Q: The target is a bacterial RpiR family transcriptional regulator, with the sequence: MFTKEMMDTFTDLDLAVYDCIVKNRGRISRMPIKELAAMAHVSTATILRFCRKCGADGYSEFKLKYREHLEGKRDALKDDGTAELQSFVNQVRSEDFQESIEKAFQYLRESRCTIFIGVGSSGMLGKYGARYFSNVGRFSLFIDDPWLPVLQDLAENTVTIALSESGLTSQTITIASQLQERGSRLISITNNANSVLARMADCNISYHVAEALVNERNVTTQIPVIYIIETLAKKLYNSDNP

The starting minibinder is: NDDQFEVAAEVFIKLLKRLKKVIEELKSSSDEEERERLRREIAFILKVMAQTLEFMREELARQ

A: All structures and outcomes here are predicted, with no experimental check.

Q: What does R40W+F55D+R62H do? The binder's Arg40 has no steady contact, its Phe55 rests against the target's Ser134 and Gly137 through Phe139, and its Arg62 hydrogen-bonds to Ser134's backbone.

A: Computed binding goes down sharply, and no reliable pose emerges. A carboxylate probably suits Phe55's snug site poorly, though the other mutations may contribute. Throughout, residues numbered above 100 are the target's and the rest the binder's.

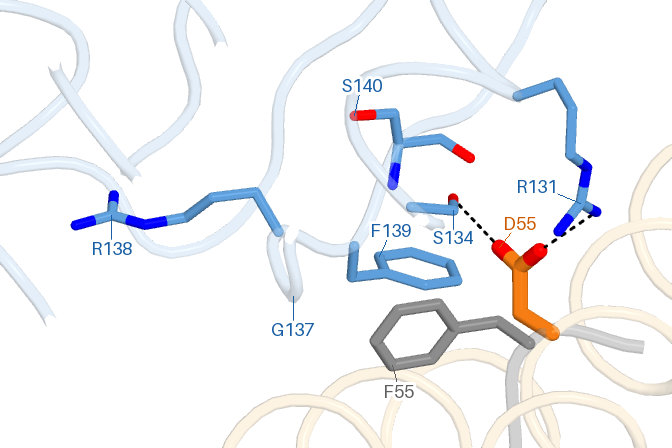
F55D near Ser134, Arg138 and Phe139, with the old side chain gray, the new one orange and target residues blue. Each close-up shows one of several predicted models, with close polar atoms joined by dashes; the text follows the consensus of the predictions, so the two can differ.

Q: And K14Y+E41V+F44D? Lys14 grazes Asp153, Glu41 grazes Pro149 and Val150, and Phe44 lies against Ile143, Asp145 and Val150.

A: The modelled interface deteriorates. Tyr14 gains a hydrogen bond to Asp153, but Val41 holds no contact and Asp44 sits beside Asp145, where like charges probably repel.

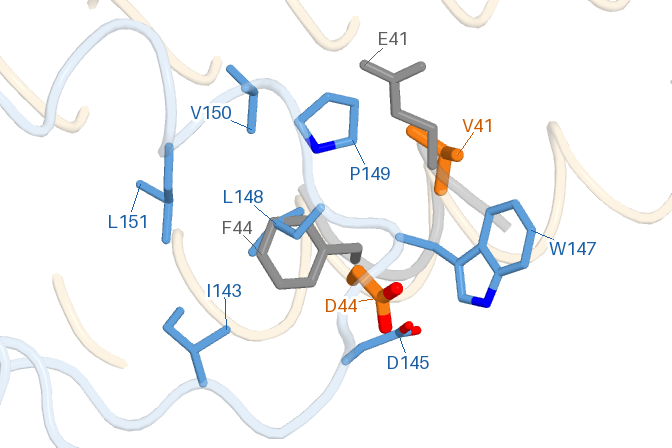
F44D and E41V near Ile143, Asp145 and Val150.

Q: In Q4L+F55M, Phe55 changes along with Gln4, which touches Arg138 and hydrogen-bonds to Phe139's backbone. What happens?

A: The mutant is less likely to bind, by the model. Leu4 cannot make that hydrogen bond, and Met55 keeps only Ser134 and Phe139, perhaps covering less surface than the ring.

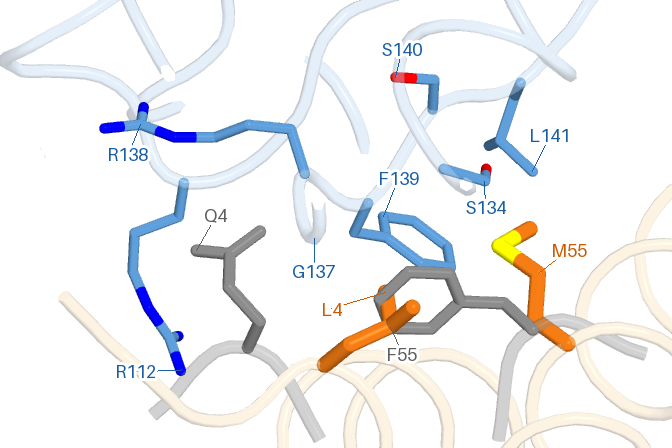
F55M and Q4L around Ser134, Arg138 and Phe139.

Q: What about K14N+L15W, where Lys14 skims Asp153 and Leu15 meets Leu154?

A: It is computed to be unfavorable. Trp15 finds no additional partner and Asn14 has none. Losing a positive charge near Asp153 may matter.

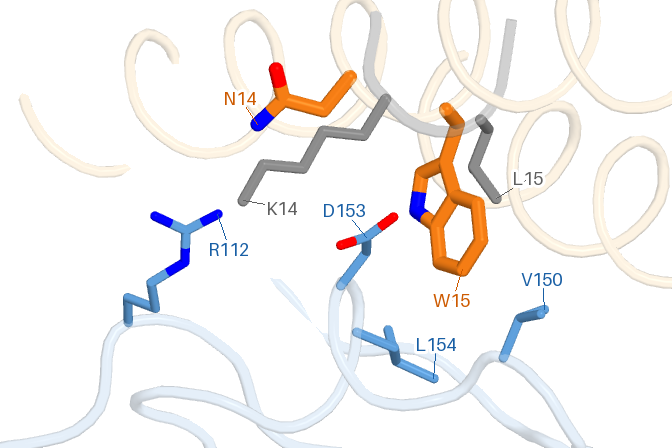
L15W and K14N near Asp153 and Leu154.

Q: How does V7E+Q51L+R62H fare? Val7 touches Arg112 and Phe139, Gln51 touches Leu141 and bonds to Phe142's backbone, and Arg62 bonds to Ser134's.

A: It is predicted to diminish binding greatly, leaving no trustworthy pose. Leucine cannot replace Gln51's hydrogen bond, one possible cause among several.

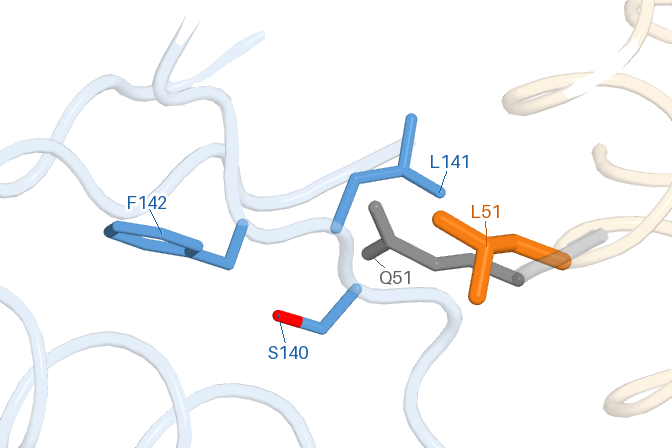
Q51L beside Ser140, Leu141 and Phe142.

Q: Consider E41R+F44M+F55Q, which replaces Glu41, at the edge of Val150, and the phenylalanines on Ile143 and Phe139.

A: Computed binding goes down. Arg41 reaches Val150 and Gln55 hydrogen-bonds to Ser134 and Ser140's backbone, but Met44 loses Ile143 and Gln55 loses Gly137 and Arg138. The new bonds apparently cannot make up for the aromatic packing.

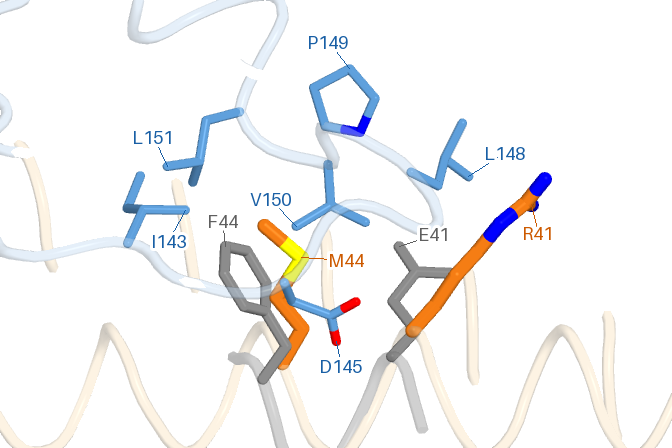
F44M and E41R near Ile143, Asp145 and Val150.

Q: What of V48N+Q51L+T52K? Val48 and Gln51 both meet Leu141, and Thr52 meets Phe139.

A: This mutant is far less likely to bind, by the model, and has no dependable pose. Putting polar and charged groups against hydrophobic residues is plausibly costly, and Gln51's backbone bond is again impossible.

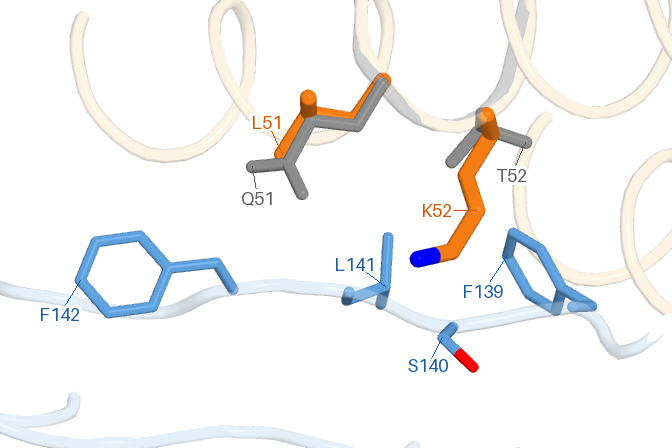
T52K and Q51L near Phe139, Leu141 and Phe142, with the mutant overlaid on the parent's pose.

Q: And V11M+E41I? Val11 sits against Phe139 and Leu154, while Glu41 only brushes Pro149 and Val150.

A: The modelled interface improves, and this mutant becomes the parent. Met11 keeps both partners and Ile41 reaches Trp147. Both may bury more hydrophobic surface, but their shares cannot be separated.

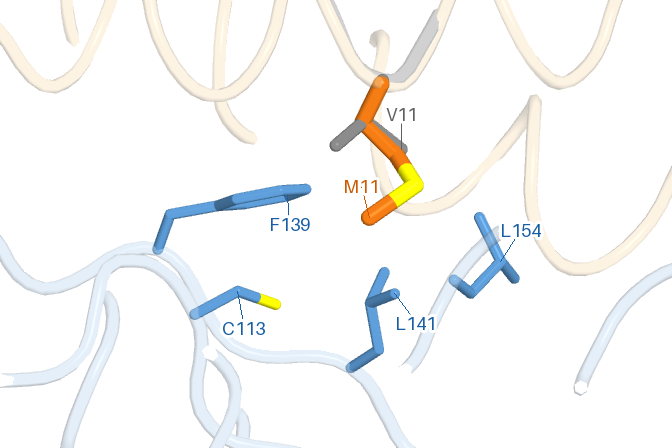
V11M among Cys113, Phe139, Leu141 and Leu154.

Q: What does Q4H+V7A+E58S do to that parent? Gln4 bonds to Phe139's backbone, Val7 touches Arg112 and Phe139, and Glu58 forms a salt bridge with Arg131.

A: It is predicted to boost binding, and all three mutations carry into the new parent. His4 hydrogen-bonds to the backbones of Ser111, Arg112 and Phe139, and Asp3 gains a salt bridge with Arg112. The smaller Ala7, touching only Arg112, may let the first helix settle closer. Ser58 gives up the Arg131 bridge, which seems dispensable here.

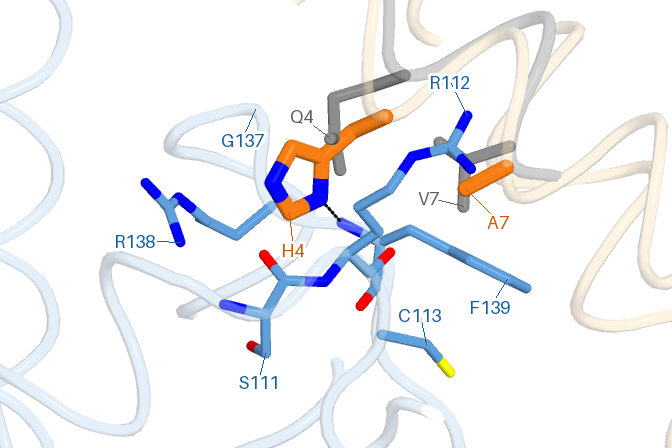
Q4H and V7A near Ser111, Arg112 and Phe139.

Q: How about M11W+R18K? Met11 contacts Phe139 and Leu154, and Arg18 now pairs with Asp153.

A: Computed binding is about the same, so the parent stays. Trp11 adds Cys113 and Leu141, and Lys18 keeps the salt bridge while reaching Val150, Leu151 and Leu154. Why these extra contacts bring no gain is unclear.

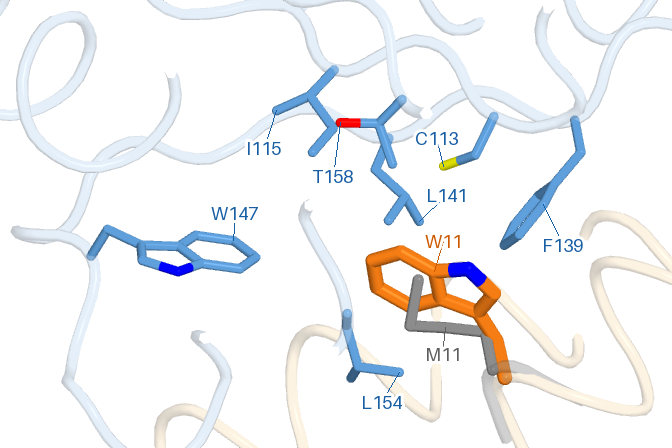
M11W among Cys113, Phe139, Leu141 and Leu154.

Q: In N1W+I41L+I45V, Asn1 grazes Gly137, Arg138 and Asp240, Ile41 meets Trp147, and Ile45 meets Val150. What is the result?

A: The combination is computed to be unfavorable. Trp1 finds no lasting partner, Leu41 keeps Trp147, and the shorter Val45 hardly reaches Val150, which may explain the loss.

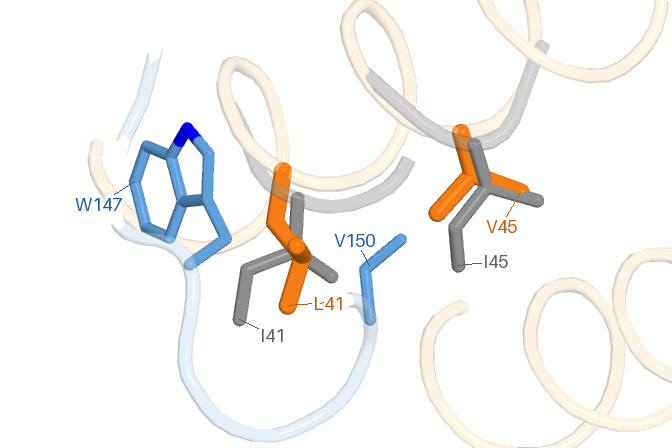
I41L and I45V beside Trp147 and Val150.

Q: What about K14E+L15F+F55I? Lys14 now bonds to Asp153's backbone, Leu15 skims Leu154, and Phe55 still spans Ser134 and Gly137 through Phe139.

A: The modelled interface deteriorates severely. Phe15 gains hydrophobic contacts, but Glu14 leaves Asp153, Ile55 retains only Phe139, and Asp3 loses Arg112. Charge reversal and the missing ring probably both contribute.

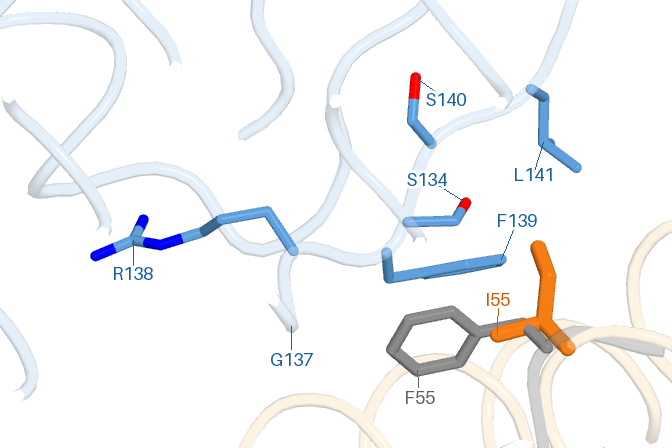
F55I near Ser134, Gly137, Arg138 and Phe139.

Q: And M11I+L15R+F44L, with Met11 on Phe139 and Leu154, Leu15 near Leu154, and Phe44 on Ile143, Asp145 and Val150?

A: Binding becomes less likely, by the model. Ile11 keeps both partners and Arg15 pairs with Asp153, but Leu44 touches only Asp145, suggesting that leucine cannot span this patch.

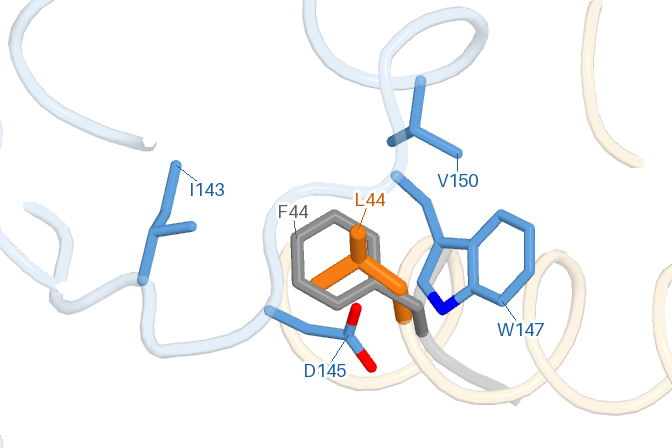
F44L near Ile143, Asp145 and Val150.

Q: How does M11R+R37Y+R62M fare? Met11 lies on Phe139 and Leu154, Arg37 lies on Trp147, and Arg62 now bonds to Asn135's backbone.

A: Computed binding goes down. Arg11 adds backbone bonds to Leu154 and Glu156, but brings charge to a hydrophobic site. Tyr37 loses Trp147 and Met62 loses its contact, so any of the three could be responsible.

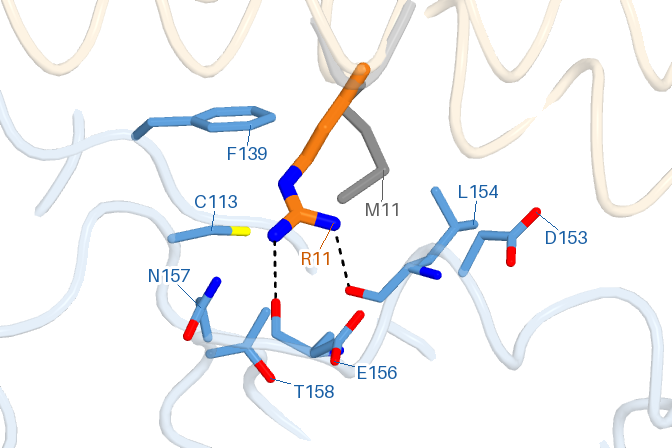
M11R near Phe139, Leu154 and Glu156.

Q: What does N1L+F12Y do? Asn1 only brushes the target, and Phe12 has no steady contact.

A: Predicted binding is essentially unchanged, and the parent is kept. Neither new side chain engages the target, which likely explains it.

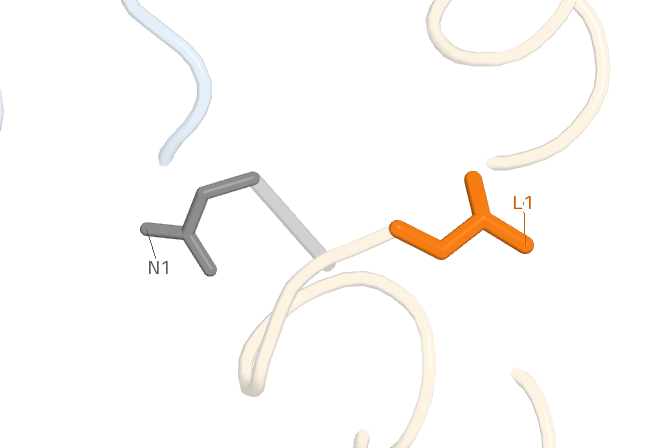
N1L, with the parent overlaid on the mutant's pose and no target residue close enough to draw.

Q: And D3A+R18P+R37A? Asp3 pairs with Arg112, Arg18 pairs with Asp153, and Arg37 rests on Trp147.

A: It is predicted to diminish binding. Ala3 still touches Arg112, but both salt bridges and the Trp147 contact vanish, as does Glu10's bridge to Arg112. Proline may also disturb the first helix.

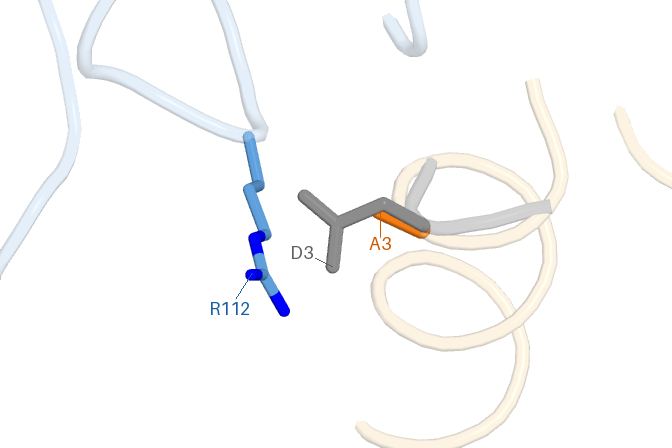
D3A beside Arg112.

Q: Which design is best overall?

A: The one carrying Q4H+V7A+V11M+E41I+E58S, which is far more likely to bind than the start, by the model, and has a confidently predicted interface. Its sequence is: NDDHFEAAAEMFIKLLKRLKKVIEELKSSSDEEERERLRRIIAFILKVMAQTLEFMRSELARQ

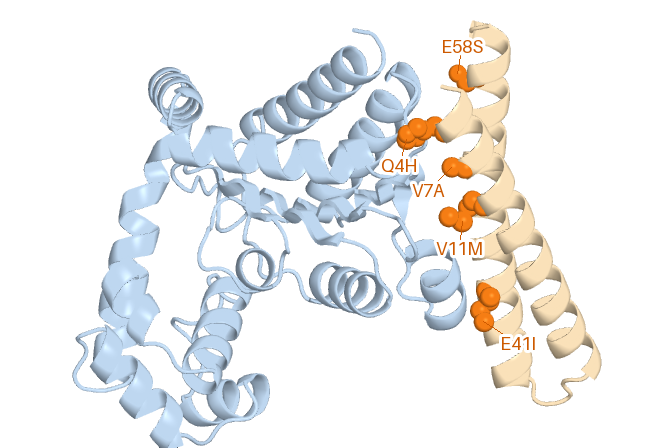
The final complex, with the target pale blue, the binder pale orange and side chains differing from the start as orange spheres.

Q: What does this target want from a binder?

A: The predictions favor hydrophobic cover for the target's Phe139, Leu141, Trp147, Val150 and Leu154. The binder supplies it through Phe44 and Phe55, a sizeable nonpolar residue such as Met11, and Ile41, Ile45, Val48 and Thr52. Around these, they favor His4, Gln51 and Arg62 bonding to the target's backbone, a small Ala7, acidic Asp3 and Glu10 by Arg112, Arg37 on Trp147, and basic residues at 14, 18 and 47 by Asp153 and Asp144.

They disfavor replacing either of those phenylalanines, putting acids beside Asp145 or Asp153, and adding charge to the hydrophobic center. Since mutations always come in groups here, each single-position preference remains an inference.